# A minibinder against Schistosoma LRP2-binding protein

Target, from the LRP2-binding protein of Schistosoma: MYLYGIGVKENCDNALFCLSEASARGSLYAKANLIYFYYRRKMFTNVCYLASRMVTCDNFVTTSECIQTFQYRAMSMACFLYALCLKSGKGVQKNELLADQLFSKSVEWDPSLAARYVNLVIAGEL

Starting binder: LAELAKSEIKEYAEEEGIEIESEEEIEEILERVMIYLRLASGSKSMSEERAKRIIRAFLRSYFQ

The predicted pose of the binder on its target:
């Protein structure tokens, strides 16, 4: 009965939920690519600002496997890039414990993406 | 854990028909696998079964 207590908000929440789901596919992936862009431009404060907000969001509704795949990849990218900043202390206070946790989450979200990013780090491109 | 990873590299290569010409090439792949395993585990120990799954996922990505 959680819907009863927020009548107008329930209708807004339902519409917002639908808009959030449709935007989440594009919004999460666009945010992940923006984070990557900022990282490559060495704008680490922007990376950490966007990524820290993104990595705390782990509940979202998916309507298809394709949307879920993009969301998982986006989360993996954000976790990995934020972890790189935390490990080096770039754009944020150094925190190796949190960095290690985020690296592990990046692998859990998208193992293939995280593996590719490891190779990019080794190659000096990240 | 390194011996497990080395065994999995050789098994994966054999199963997929991938030619690995030298022990030096295996050691290069092993270095990347070990980095990935450390990232995947974070600060916690990892079961042998989970480690095998993670190694296989890495190799699938690395060779594709």

## The site

The 64-residue binder lay against a helical surface of the target. Throughout, residues numbered 80 or higher are the target's, and the rest are the binder's. All structures and binding outcomes were computed, and none was measured in the lab.

On the binder's helix 2, Arg32 hydrogen-bonded to Asn119 and joined Ile35 against Ile122. Tyr36 covered Val107, Ala114 and Ala115 and hydrogen-bonded to the Pro111 backbone. Leu39 met Phe80 and Phe103, while Ala40 rested on Val107 and made a backbone hydrogen bond to Ser104. On helix 3, Arg50 formed a salt bridge with Glu108, and Phe58 lay against Ala115.

## Helices 2 and 3 and the connecting loop

In trial 1, Y36E+G42L gave worse predicted binding than the starting design, and the variant could not be placed reliably on the target. Glutamate put a charge where Tyr36 had covered a nonpolar patch, and leucine added bulk to the loop near Asp100 and Ser104. Either swap could have been responsible.

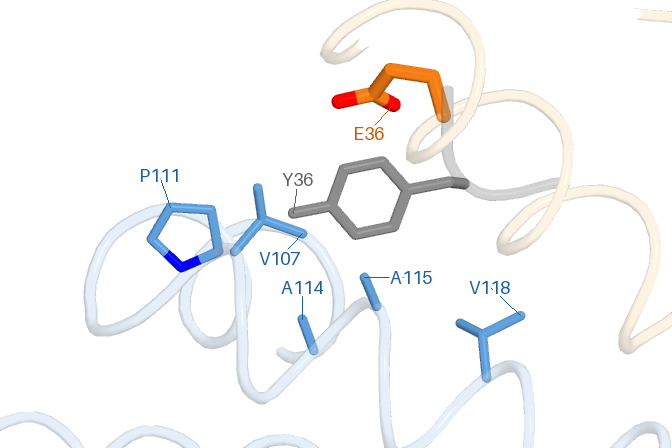
Y36E beside target Val107, Pro111, Ala114 and Ala115, with the old side chain in gray, the new one in orange and target residues in blue. Dashes in these pictures mark polar contacts in a single prediction; a bond that most other predictions lack is treated as absent in the text.

In trial 2, S61V left the design a stronger predicted binder. Ser61 on helix 3 had only grazed Ser112 and Ala115, whereas valine sat against both and reached Arg116. Its branched, nonpolar side chain probably filled space that serine had left open. The swap was carried forward.

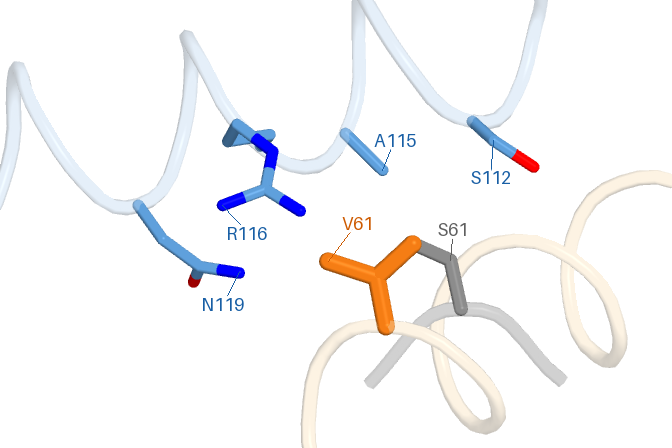
S61V with target Ser112, Ala115 and Arg116.

Trial 3 changed the binder by R32W+Y36T+G42I. What followed was a large predicted impairment, with no dependable binding mode. The swaps replaced the arginine at Asn119 and Ile122, shortened the side chain over Val107 and enlarged the loop residue, so the cost could not be assigned to any one.

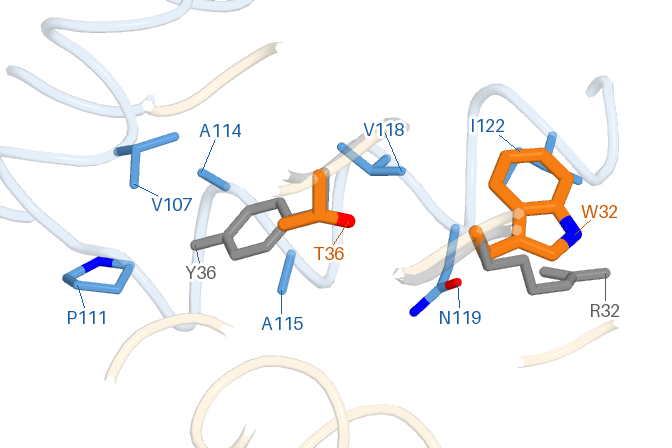
Y36T and R32W, laid onto the earlier design's pose, with target Val107, Ala115, Asn119 and Ile122.

In trial 4, L39D was predicted to bind far worse than the best design so far, and its position on the target was uncertain. Leu39 had nestled against Phe80 and Phe103. Aspartate would have to shed water there without a compensating charge, a likely reason for the loss.

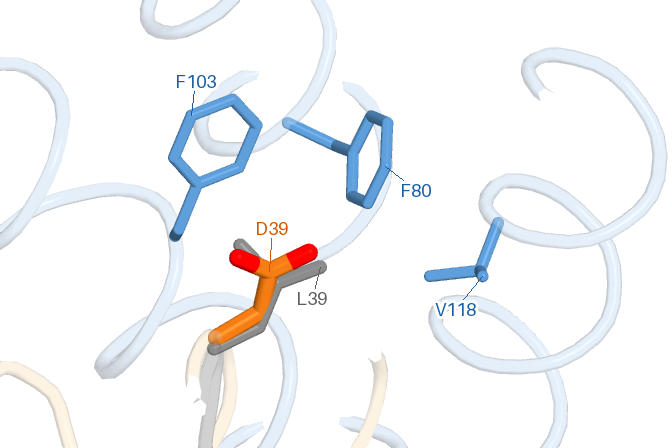
L39D, laid onto the earlier design's pose, with target Phe80 and Phe103.

## The surface from Pro111 to Ile122

In trial 5, A57T made the design a much stronger predicted binder and was kept. Ala57 on helix 3 had just brushed Pro111, while threonine pressed against its ring. Elsewhere, Leu39 gained a backbone-to-backbone hydrogen bond with Ser104, and Phe58 reached Val118. The extra bulk may have seated the whole binder more snugly.

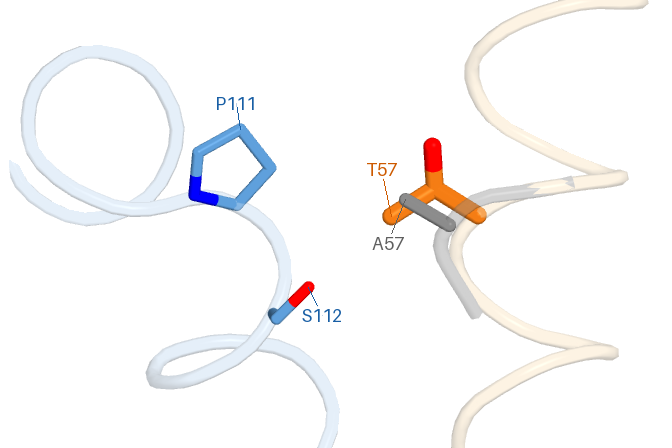
A57T with target Pro111 and Ser112.

Trial 6 introduced Y36L, and the modelled result was impaired binding. Leucine held on to Ala114 and Ala115 but lost Val107 and the hydrogen bond to Pro111. Ile35 gained Val118 and Thr57 gained Ser112, while Phe58 slipped off Val118. Being nonpolar was apparently not enough at position 36.

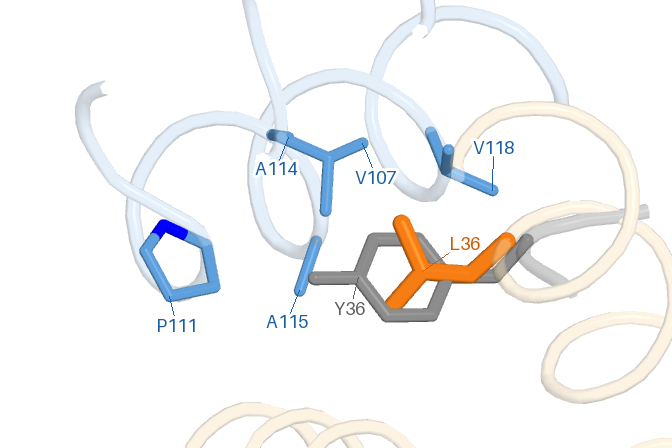
Y36L with target Val107, Pro111, Ala114 and Ala115.

For R32Q in trial 7, computed binding was far worse, and no reliable complex emerged. In the best design so far, Arg32 lay along Ile122. Glutamine is shorter and uncharged, but the loss of that contact did not readily explain so large an effect.

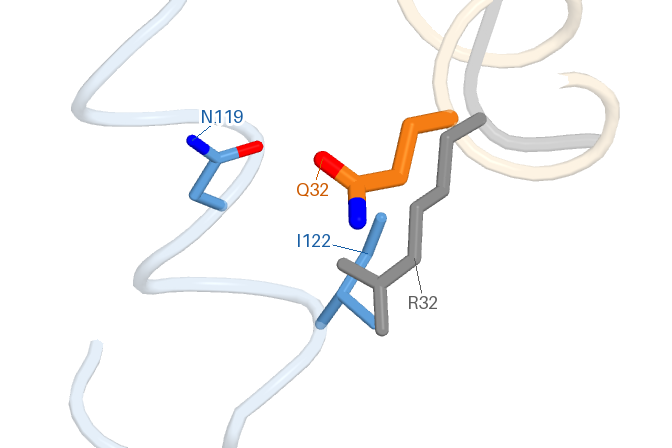
R32Q with target Asn119 and Ile122.

In trial 8, R32Y+Y36W left a much weaker predicted binder without a well-defined placement. Tyrosine replaced the flexible arginine at Ile122, and tryptophan brought a larger ring system to Val107, Ala114 and Ala115. Crowding was plausible, although neither swap was tested alone.

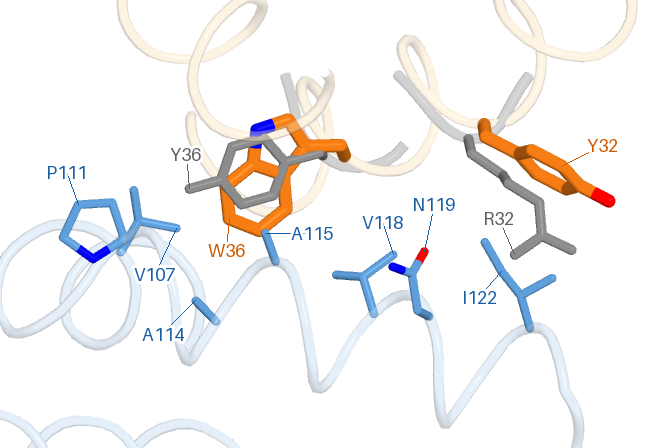
Y36W and R32Y with target Val107, Ala114, Ala115 and Ile122.

## The loop at Ser104 and the side chains around Ala115

Trial 9 changed the loop by G42S, with no net effect on predicted binding. Serine, like glycine, only skimmed Asp100 and Ser104. The position evidently had room for a small polar side chain but gained nothing from this one, so Gly42 stayed.

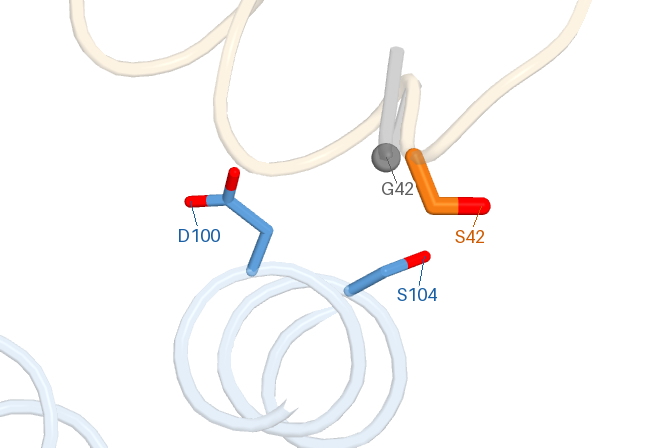
G42S with target Asp100 and Ser104.

In trial 10, Y36N+F58L came out far worse in predicted binding, and the binder found no trustworthy fit. The swaps removed both Tyr36, over the Val107 patch, and Phe58, against Ala115, Val118 and Asn119. Small, polar asparagine seemed a poor match for that patch, but its share of the loss was not isolated.

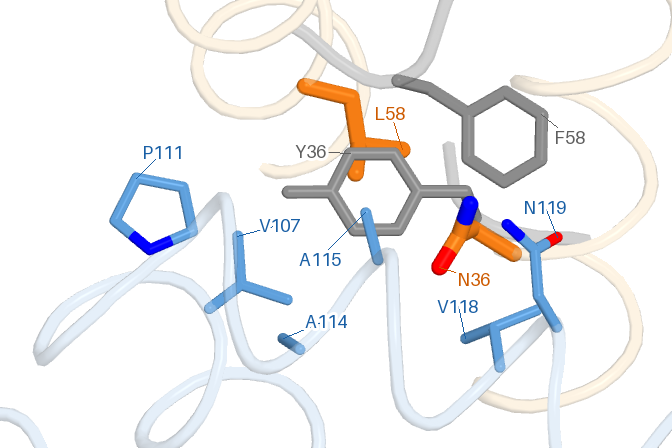
Y36N and F58L with target Val107, Ala115, Val118 and Asn119.

In trial 11, V61Q yielded a weaker predicted binder. Glutamine kept the contact with Ala115 but gave up those with Ser112 and Arg116. Together with the earlier serine, this suggested that compact, nonpolar bulk suited the position better than a polar group, whether short or long.

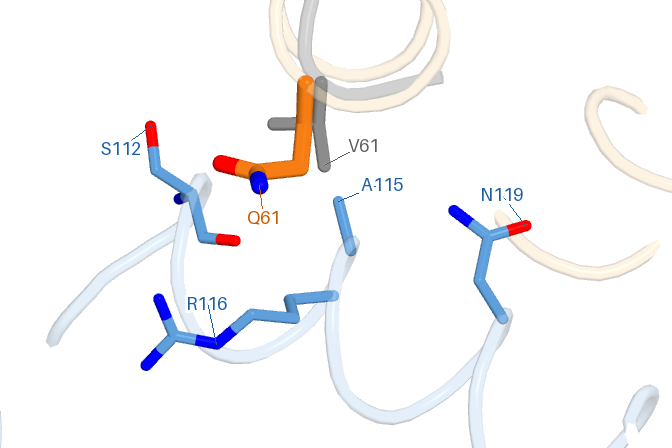
V61Q with target Ser112, Ala115 and Arg116.

## The hydrophobic face of helix 2

Trial 12 applied Y36F+L39I. Predicted binding was enhanced, and both swaps were carried forward. Phenylalanine gave up the hydrogen bond to Pro111 but lay against that residue and Val118, as well as Val107, Ala114 and Ala115. Isoleucine retained Phe103 while losing Phe80 and the backbone bond to Ser104. Thr57 gained Ser112, and Phe58 left Val118. Neither swap could be credited alone, but the tyrosine hydroxyl appeared dispensable.

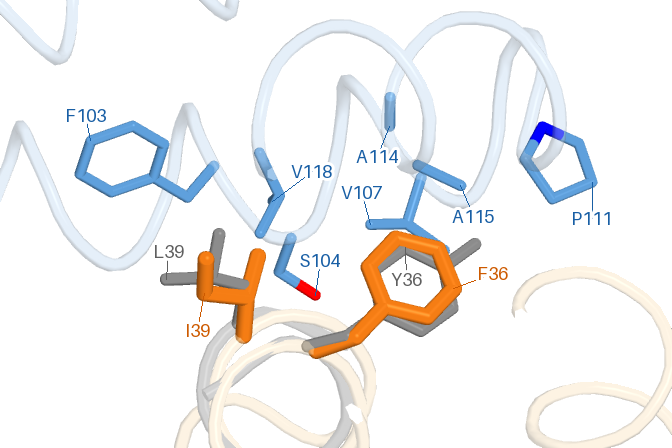
Y36F and L39I with target Phe103, Val107, Pro111, Ala115 and Val118.

In trial 13, F36I+R60M+V61T was computed to bind far worse, leaving the arrangement of the complex in doubt. Isoleucine removed the ring from the Val107 patch, and threonine put a hydroxyl into the valine site by Ala115. Arg60 had made no lasting target contact. The swaps at 36 and 61 were thus the likelier causes, though neither was isolated.

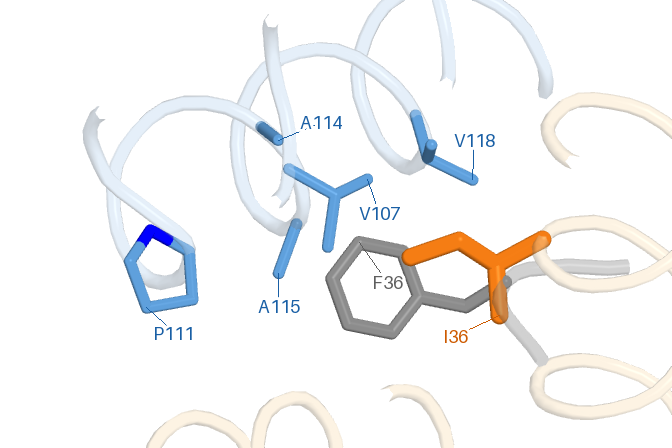
F36I with target Val107, Pro111, Ala114, Ala115 and Val118.

In trial 14, R32M+I35A+F36L produced a much weaker predicted binder that could not be docked with any certainty. Arg32 had rested on Ile122, Ile35 had lightly touched Val118 and Ile122, and Phe36 had spanned the patch beside them. Trimming all three probably thinned the contact face of helix 2, and leucine at 36 had already fared poorly alone.

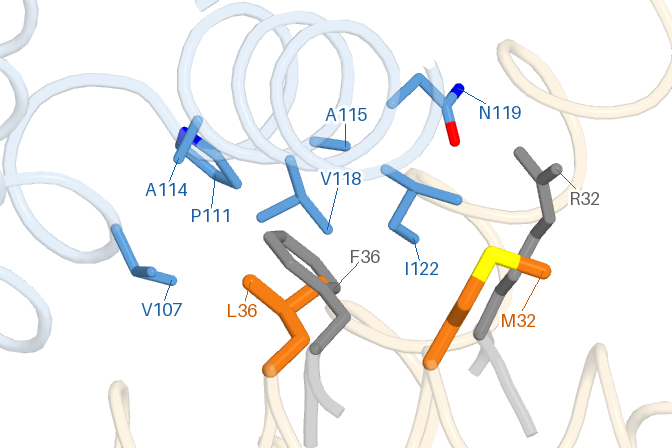
F36L and R32M with target Val107, Ala115, Val118 and Ile122.

Trial 15 brought in I39L+G42N+I54L. The modelled consequence was enhanced binding, and this became the best design so far. The restored Leu39 recovered Phe80 and the backbone bond to Ser104, and Asn42 reached from the loop to Asp100. Leu54 on helix 3 grazed Pro111 in addition to Val107, which isoleucine had also brushed, and Phe58 regained Val118. The gain may have come from fuller contact at the Phe80 and Asp100 end of the site, but it belonged to the swaps as a set.

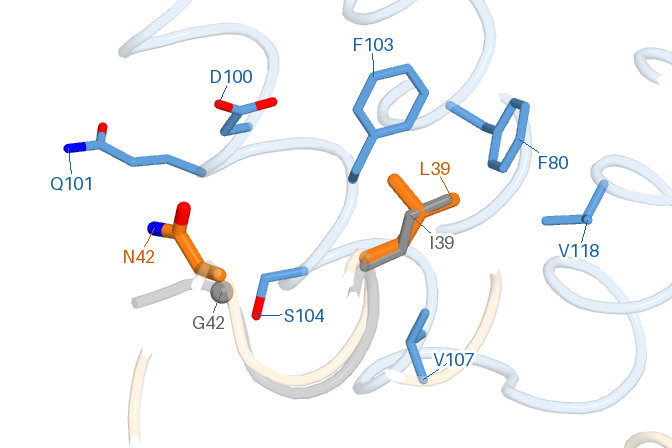
I39L and G42N with target Phe80, Asp100, Phe103 and Ser104.

In trial 16, F36M gave far worse predicted binding. Methionine met the same residues as phenylalanine: Val107, Pro111, Ala114 and Ala115. Leu54 moved closer to Val107 and Pro111, and Phe58 lost Val118. These shifts did not account for the size of the drop. A flat, rigid ring may fit this surface better than a flexible chain.

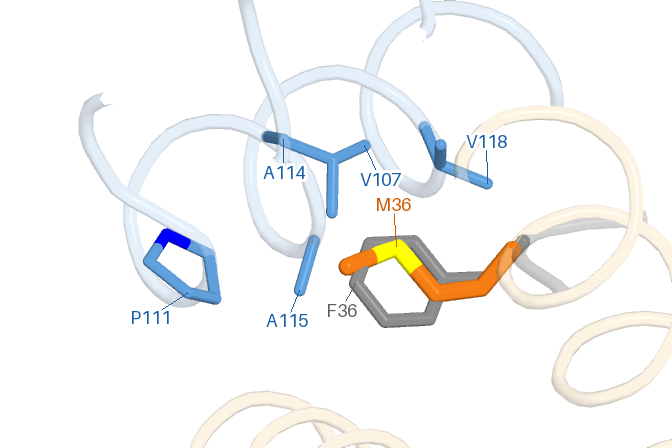
F36M with target Val107, Pro111, Ala114 and Ala115.

## Helix 3 and the edges of the site

In trial 17, I9V+K44R+F58A left the design about as good a predicted binder, and the swaps were not kept. Position 9 on helix 1 stayed clear of the target, and Arg44 in the loop made a glancing contact with Ser104. Ala58 lost Val118 and Asn119 and only brushed Ala115, while Ile35 settled against Val118 and Ile122. That adjustment may have offset the missing ring.

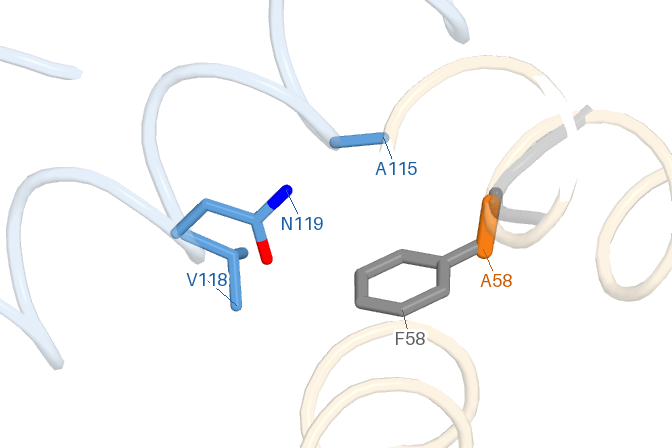
F58A with target Ala115, Val118 and Asn119.

Trial 18 made the swap T57V, which had essentially no effect on computed binding. Valine sat against Pro111 and Ser112 as threonine had, and Leu54 drew closer to Val107. The two side chains have similar shapes, so threonine's advantage over alanine probably came from branched bulk more than from its hydroxyl. Thr57 was retained.

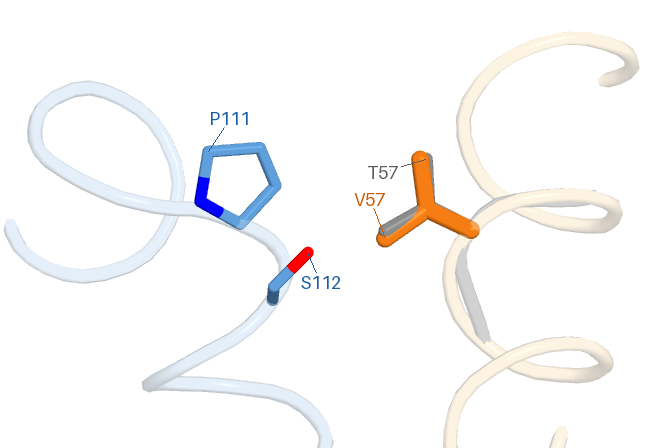
T57V with target Pro111 and Ser112.

In trial 19, R32S+R50I+F58H was predicted to bind worse. Ser32 hydrogen-bonded to Asn119, as arginine had, but lost Ile122. Ile50 gave up a faint contact with Glu108, and His58 kept Ala115 without Val118 or Asn119. Ile35 again closed in on Val118 and Ile122. No single cause was isolated. The complex remained well defined with serine at 32, unlike with glutamine, so side-chain length alone did not explain that position.

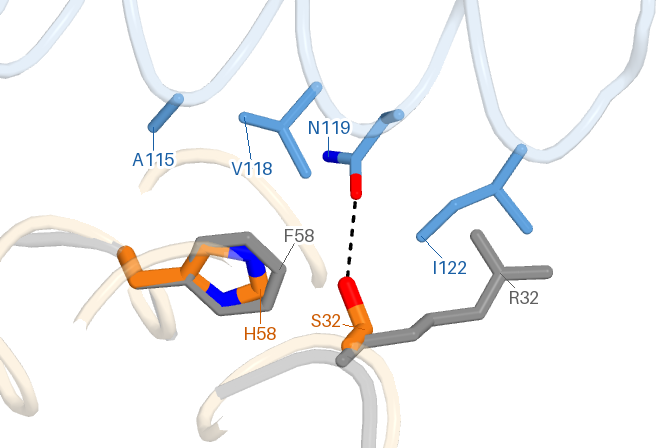
F58H and R32S with target Ala115, Val118, Asn119 and Ile122.

## The complete interface

The best design overall came from trial 15 and differed from the start by Y36F+G42N+I54L+A57T+S61V. It was predicted to bind far better than the starting design, in a well-defined complex.

Final binder: LAELAKSEIKEYAEEEGIEIESEEEIEEILERVMIFLRLASNSKSMSEERAKRLIRTFLRVYFQ

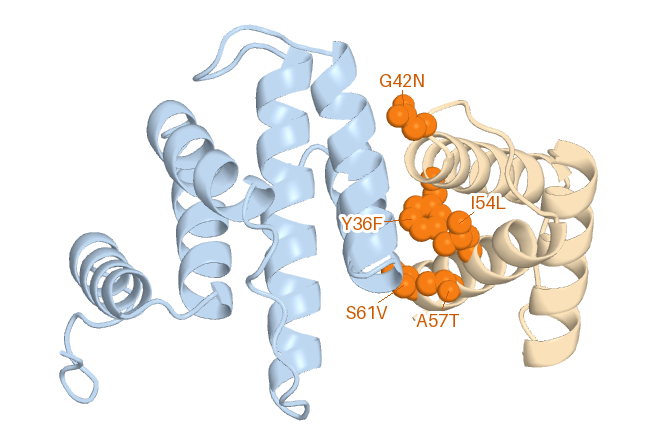
The whole final complex, with the target in pale blue, the binder in pale orange and side chains that differ from the start as orange spheres.

The predictions favored a largely nonpolar face built around a phenylalanine or tyrosine ring at binder position 36, covering target Val107, Pro111, Ala114 and Ala115. Leucine and methionine each fell short there, and every combination with another replacement did too. Position 39 needed a hydrophobic side chain, with leucine reaching both Phe80 and Phe103, while the backbone at 39 and 40 hydrogen-bonded to Ser104.

On helix 3, the predictions favored compact, branched residues: threonine or valine at 57 against Pro111 and Ser112, and valine at 61 against Ser112, Ala115 and Arg116. Arginine was the best-supported choice at 32, beside Asn119 and Ile122. The loop accepted serine or asparagine at 42, the latter reaching Asp100. Phe58 contributed contacts but could give way to alanine, at least alongside other swaps.

The changes to avoid, by these predictions, were an acidic residue at 39, loss of the ring at 36, glutamine at 32 or 61, and a return to the small starting residues at 57 and 61.